# Side-chain swaps in a minibinder for ribosomal protein L23

The target is 60S ribosomal protein L23.

Target sequence: MSLALPVGAVMNCADNSGAKNLYVIAVKGYKGRLNRIPVAAVGNMVMATVKKGKPELRKKVMMAVVIRQRKPWRRKDGVFIYFEDNAGVIVNAKGEMKGSAITGPVAKECAELWPRIASAAGTIF

Starting binder: SRREALMLYADIVRDLIRYTRRVPDPEILQSVVNLAREQSQNIRPYAPRRARRRIRRALREKDLRRVLRVTRELLQ

Predicted structure:
């Protein structure tokens, strides 16, 4: 599993929707005006497909939110933080999760942006 | 805001068009149209009734390029 989540990367699916992984096809909320490949970070919404999981999920394009990333980032207190994997959860247009539970921690930057994800999180770092 | 919602929707539709061109599969096309329809809920407060009708018709015809065109017209 790579450190970064560019378009084409695969991340774990941390919800209980039946998807095991998510293949990133586009990153939303990306504000850059430079000509470069979009890279997702915690709290970003992405367009994704399921490569492993329930058959009915593998024929769909869906929206997901990144909840963990391996690539370190700096928090405002000066601490660098990273997670052991890249992970996301599937959401609908209103930001509501498809699953009802999240496995593993959720980065606080994600939880601050996505109340429905925060509510389903067992642990927020 | 109105501009942020319309820009996001246009961006989603553009990327759905690009994806269907890379993976030309009727089941994927239908899934993509369904996602575009679901996501259009977020622009309803900012789209006039005429624009909403044009988008609904375009989605029924699976014409994502027309959805994108109508959305971009709202942004000018």
């Amino acid at each position: 599993m790579s450190l970064a989540l560019p378009v084409g990367a695969v991340m774990n699916c941390a919800d209980n929707s039946g998807a095991k992984n998510l293949y990133v096809i586009a990153v939303k909320g990306y504000k850059g005006r430079l000509n470069r490949i979009p890279v997702a970070a915690v709290g970003n919404m992405v367009m994704a497909t399921v490569k492993k999981g329930k058959p009915e999920l593998r024929k769909k394009v869906m929206m997901a939110v990144v909840i963990r990333q391996r690539k370190p980032w700096r928090r405002k207190d000066g601490v660098f933080i990273y997670f052991e994997d890249n992970a996301g959860v599937i959401v609908n247009a209103k930001g509501e999760m498809k699953g009802s539970a999240i496995t593993g921690p959720v980065a606080k930057e994600c939880a601050e942006l996505w109340p429905r994800i925060a509510s389903a999180a067992g642990t927020i770092f | 805001s109105r501009r942020e919602a319309l820009m996001l929707y246009a961006d989603i539709v553009r990327d759905l068009i690009r994806y269907t061109r890379r993976v030309p599969d009727p089941e994927i096309l239908q899934s993509v149209v369904n996602l575009a329809r679901e996501q259009s809920q977020n622009i309803r407060p900012y789209a006039p009734r005429r624009a909403r009708r044009r988008i609904r018709r375009a989605l029924r015809e699976k014409d994502l390029r027309r959805v994108l065109r109508v959305t971009r017209e709202l942004l000018q």

Every structure and outcome here is a computed prediction, and no binding has been measured.

## Asp15Ser

With the starting binder as the baseline, what does Asp15Ser in helix 1 do?

Prediction: The modelled interface holds steady, and the baseline stays. Asp15 forms a salt bridge with target Lys28 and touches target Ala26 and Met47. Serine keeps the Met47 contact and hydrogen-bonds to Lys28, which may compensate for the missing charge.

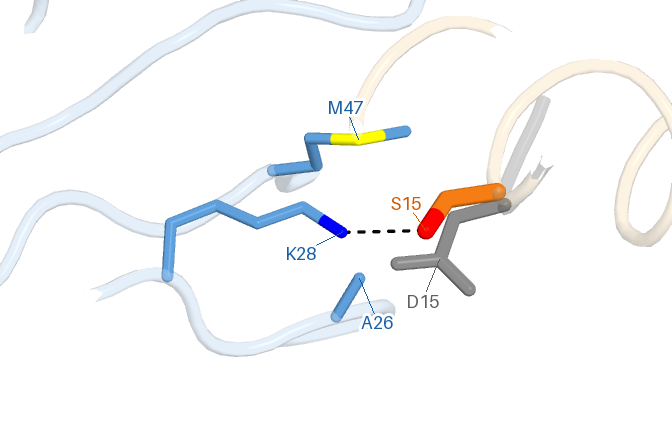
Asp15Ser, with the old side chain in gray, the new one in orange, and target Ala26, Lys28 and Met47 in blue. The close-ups each come from a single predicted structure, whose polar contacts are dashed; the text goes by what most predictions agree on, which may be fewer bonds.

## Leu8Phe and Ile12Phe

How does helix 1 respond to Leu8Phe with Ile12Phe?

Prediction: The modelled interface deteriorates sharply. Binder position 8 keeps target Lys28 but loses Met45, while position 12 adds target Met47 to its contacts with Lys28 and Met63. The rings may fit less well than aliphatic side chains, though neither swap is tested alone.

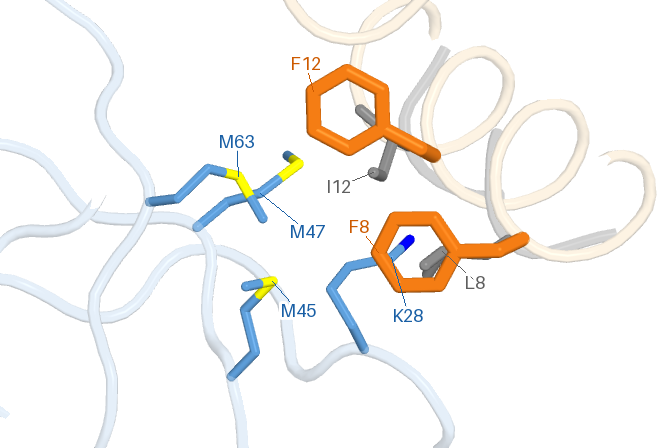
Leu8Phe and Ile12Phe with target Lys28, Met45, Met47 and Met63.

## Val32Trp

What follows from Val32Trp in helix 2?

Prediction: A large predicted loss. Val32 rests against target Val61, and the tryptophan candidate cannot be placed reliably. There is probably too little room for an indole ring.

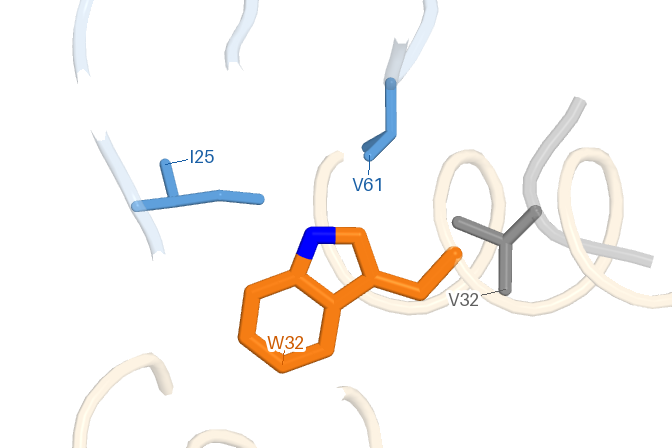
Val32Trp with target Ile25 and Val61.

## Tyr19Gly and Glu38Leu

How does a candidate fare with Tyr19Gly in helix 1 and Glu38Leu in helix 2?

Prediction: The modelled interface deteriorates severely, leaving no dependable binding arrangement. In the baseline, Tyr19 lies across target Ile25, Thr49 and Val61, and Glu38 meets target Ala93. Glycine removes the ring and tends to loosen helices, but the leucine may share the blame.

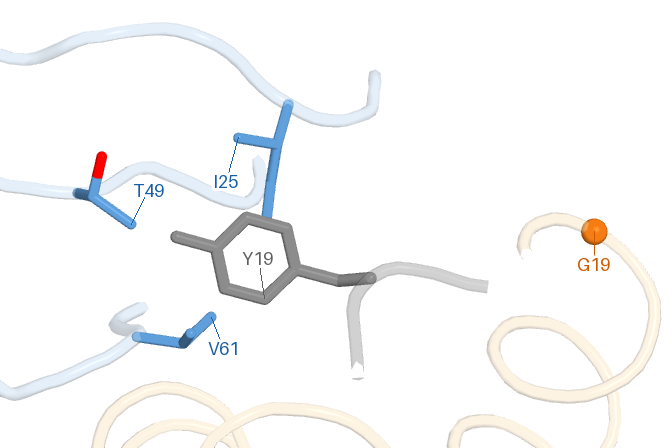
Tyr19Gly, overlaid on the baseline pose, with target Ile25, Thr49 and Val61.

## Glu38Gln and Asn42Trp

What happens with Glu38Gln and Asn42Trp, both in helix 2?

Prediction: The predicted loss is large, and the binder's placement becomes uncertain. In the baseline, both positions meet target Ala93, with Asn42 hydrogen-bonding to its backbone. Tryptophan may be unable to reproduce that bond, though its effect cannot be separated from the glutamine's.

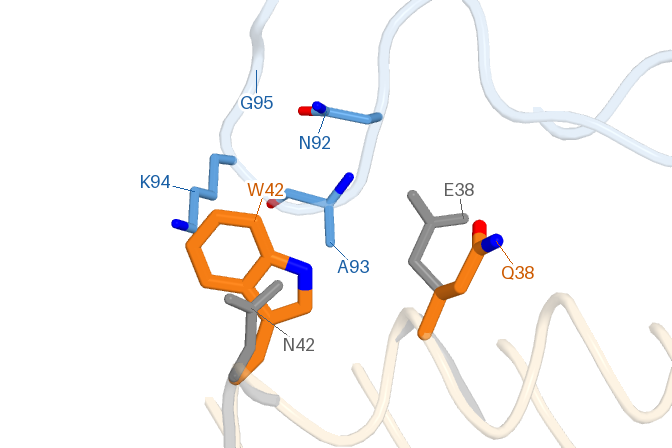
Glu38Gln and Asn42Trp, overlaid on the baseline pose, with target Asn92, Ala93 and Lys94.

## Glu4Arg and Ala58Gly

What comes of Glu4Arg in helix 1 with Ala58Gly in helix 3?

Prediction: The modelled interface improves, and this candidate becomes the baseline. Glu4 only grazes target Lys31, while Arg4 and both versions of position 58 make no lasting target contact. Elsewhere, binder Leu35 reaches target Met62, binder Glu38 hydrogen-bonds to the backbone of target Ala93, and binder Asn42 settles against that alanine. The swapped residues' own contacts do not explain the gain.

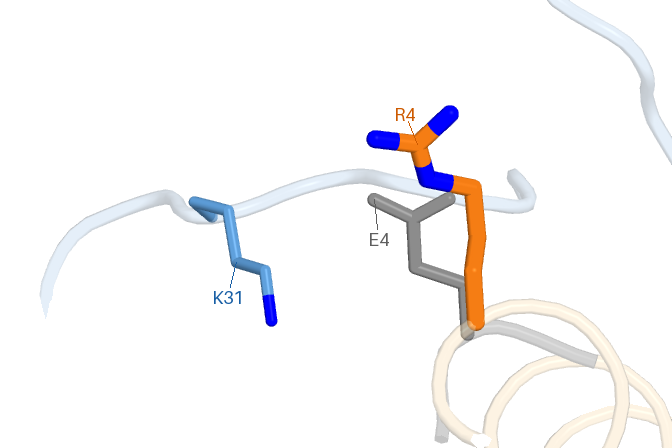
Glu4Arg with target Lys31.

## Asp15Val

What does Asp15Val in helix 1 do to the new baseline?

Prediction: It brings a large predicted loss, with no trustworthy pose. Valine can offer target Lys28 neither aspartate's salt bridge nor serine's hydrogen bond. Since serine was tolerated, the position seems to need a polar partner for the lysine more than a charge.

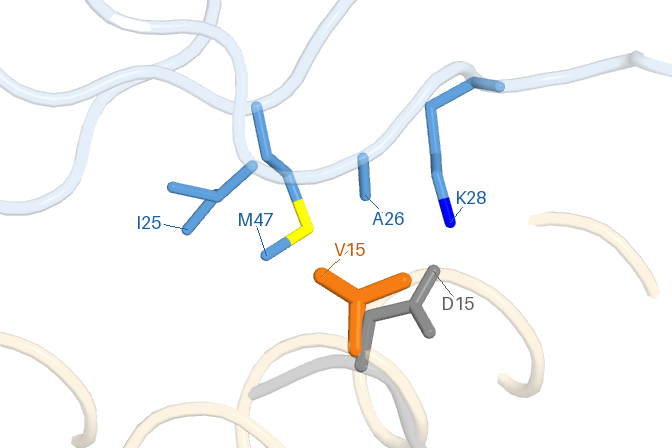
Asp15Val, overlaid on the baseline pose, with target Ala26, Lys28 and Met47.

## Leu8Gln and Asp25Trp

How do Leu8Gln in helix 1 and Asp25Trp in the following loop fare?

Prediction: The modelled interface deteriorates greatly, and the binder has no clear placement. In the baseline, Leu8 sits against target Lys28 and Met45, and Asp25 forms a salt bridge with target Lys59. Making the former polar or the latter bulky and neutral could be responsible.

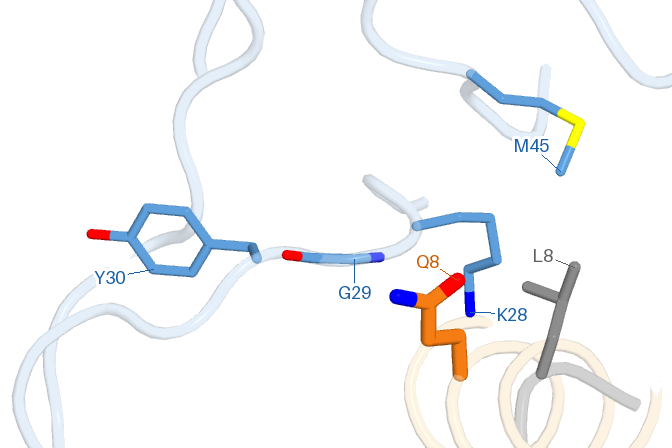
Leu8Gln, overlaid on the baseline pose, with target Lys28, Tyr30 and Met45.

## Ile28Leu and Leu35Met

What is the effect of Ile28Leu with Leu35Met in helix 2?

Prediction: A large predicted loss follows. Leu28 adds target Lys60 to the Lys59 contact, and Met35 adds target Met47 to Val61, Met62 and Met63. However, the binder shifts. Its Leu8 leaves target Lys28 and Met45 for Gly29, its Ile12 leaves target Met63 for Met47, and its Arg4 nears the similarly charged target Lys31. Even conservative swaps can apparently unseat the neighboring helix.

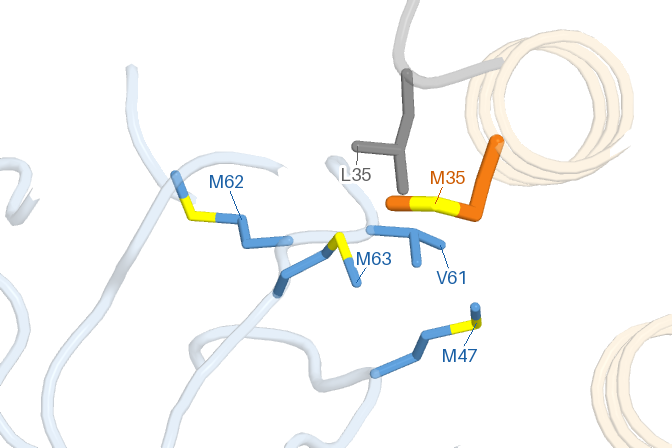
Leu35Met with target Met47, Val61, Met62 and Met63.

## Gln39Trp

How does helix 2 respond to Gln39Trp?

Prediction: This is a predicted gain, and the swap joins the baseline. Glutamine touches only target Ala93, whereas tryptophan also reaches target Met45, Met63 and Asn92. Its broad ring probably covers nonpolar surface that glutamine leaves open, and flexible methionines make good partners for aromatic rings.

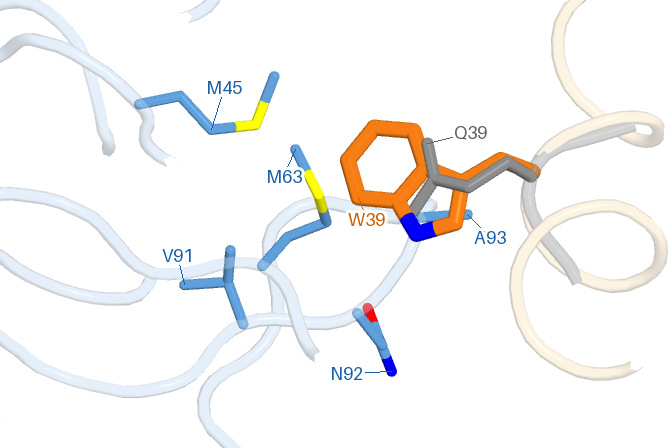
Gln39Trp with target Met45, Met63, Asn92 and Ala93.

## Tyr19Arg and Glu27Arg

What happens with Tyr19Arg in helix 1 and Glu27Arg in helix 2?

Prediction: The modelled interface deteriorates. Arg19 keeps target Ile25 but gives up Thr49 and Val61. At binder position 27, a salt bridge with target Lys59 gives way to two nearby positive charges. Both reduced packing and repulsion plausibly contribute.

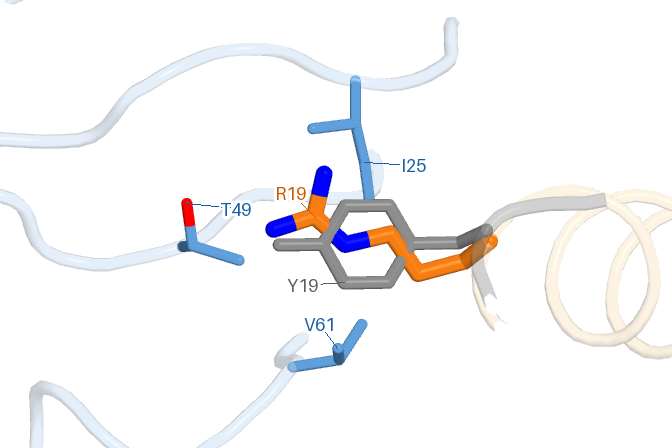
Tyr19Arg with target Ile25, Thr49 and Val61.

## Gln41Glu

What does Gln41Glu in helix 2 do?

Prediction: The modelled interface is about as good as before, so the baseline stands. Gln41 touches target Ala93, while glutamate finds no consistent partner, suggesting that this contact matters little.

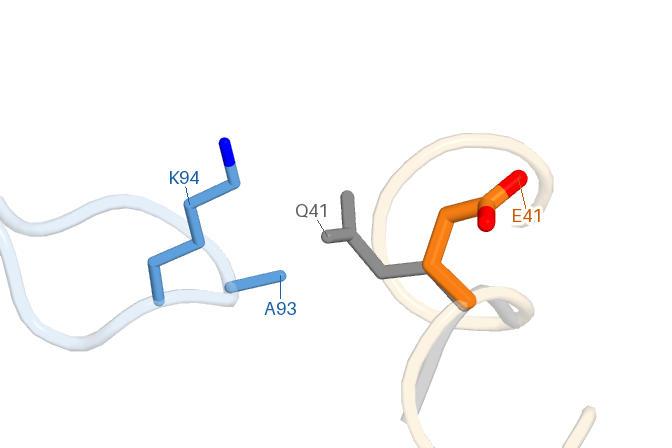
Gln41Glu with target Ala93 and Lys94.

## Leu8His and Asp25Tyr

How does a candidate fare with Leu8His in helix 1 and Asp25Tyr in the loop?

Prediction: It shows a predicted loss. Histidine only brushes target Lys28 and Met45, where leucine sits closely, and Tyr25 forfeits the salt bridge with target Lys59. Either change could account for the result.

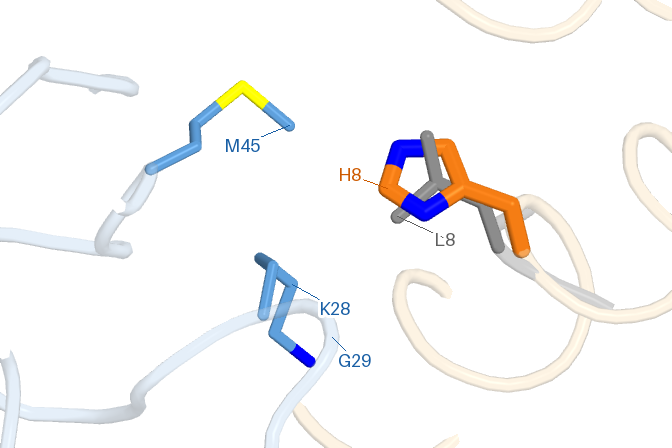
Leu8His with target Lys28, Gly29 and Met45.

## Asp25Gln and Ile28Gln

What comes of Asp25Gln in the loop with Ile28Gln in helix 2?

Prediction: There is little predicted change, and the baseline is kept. Target Lys59 loses its salt bridges to binder positions 25 and 27 and most of its contact with position 28. Binder Val32 also parts from target Val61. The Lys59 contacts thus look dispensable, which hints that replacing Leu8 drove the losses when positions 8 and 25 changed together, although aromatics at 25 could carry their own cost.

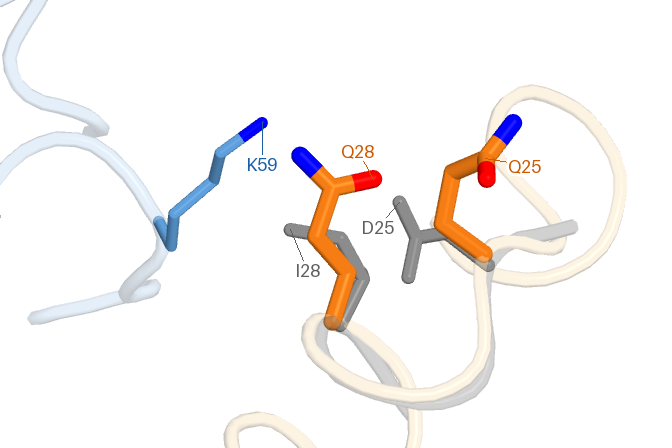
Asp25Gln and Ile28Gln with target Lys59.

## Ser31Asn and Glu38Phe

What is the effect of Ser31Asn with Glu38Phe in helix 2?

Prediction: The modelled interface deteriorates steeply. Like serine, Asn31 touches target Lys60 and hydrogen-bonds to the backbone of target Val61. Phe38 loses glutamate's contact with target Asn92 and its bond to the Ala93 backbone, merely skimming that alanine. Binder Leu35 also loses target Met62. Position 38 seems the likelier cause.

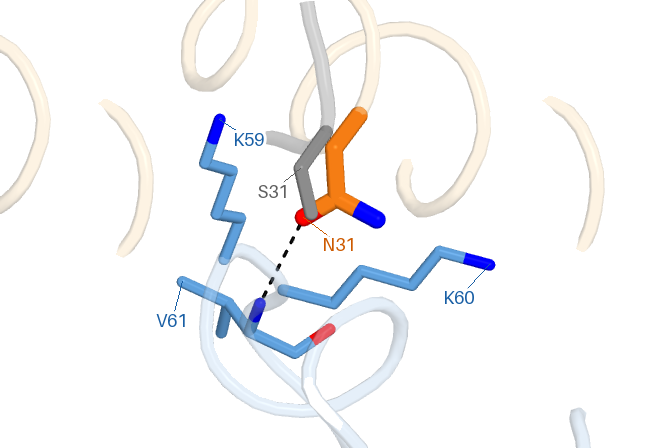
Ser31Asn with target Lys59, Lys60 and Val61.

## Glu38Tyr

What follows from Glu38Tyr alone in helix 2?

Prediction: The predicted loss is large. Tyrosine hardly reaches target Ala93, and both the backbone hydrogen bond and the contact with target Asn92 disappear. This single swap suggests that a ring cannot stand in for glutamate against this target loop.

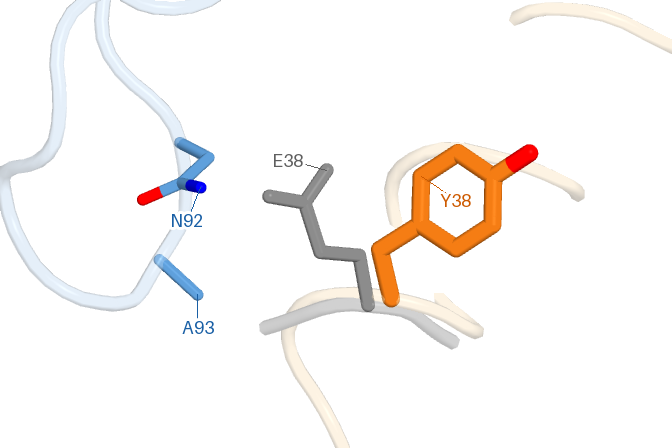
Glu38Tyr with target Asn92 and Ala93.

## Glu4Arg, Gln39Trp and Ala58Gly together

The best design carries these three swaps, a large predicted gain over the starting binder.

Final sequence: SRRRALMLYADIVRDLIRYTRRVPDPEILQSVVNLAREWSQNIRPYAPRRARRRIRRGLREKDLRRVLRVTRELLQ

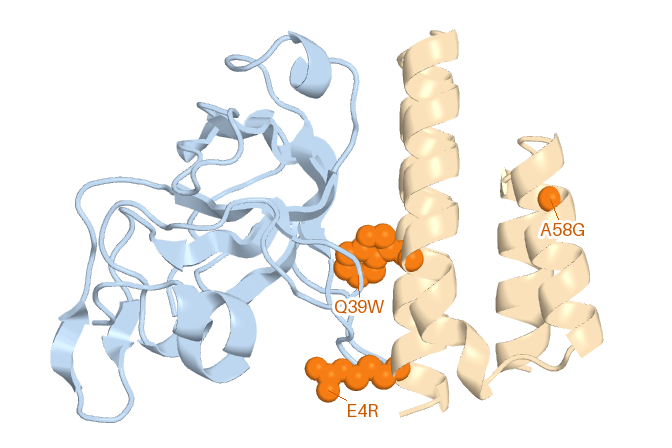
The final complex, with the target pale blue, the binder pale orange, and Glu4Arg, Gln39Trp and Ala58Gly as orange spheres.

The predictions favor nonpolar cover for the target's strands. That means tryptophan at binder position 39, over target Met45 and Met63. Paired swaps also suggest keeping the binder's aliphatic Leu8, Ile12 and Leu35, and its Tyr19 ring across target Ile25, Thr49 and Val61.

They also favor specific polar partners: aspartate or serine at binder position 15 for target Lys28, and binder Glu38, perhaps with Asn42, for the backbone of target Ala93. Binder Arg4 and Gly58 are favored as a pair, for unclear reasons, while binder Gln41 and the salt bridges to target Lys59 appear less important.

The predictions argue against tryptophan at binder position 32, valine at 15, aromatic rings at 38, and swaps that pull Leu8 away from target Lys28 and Met45.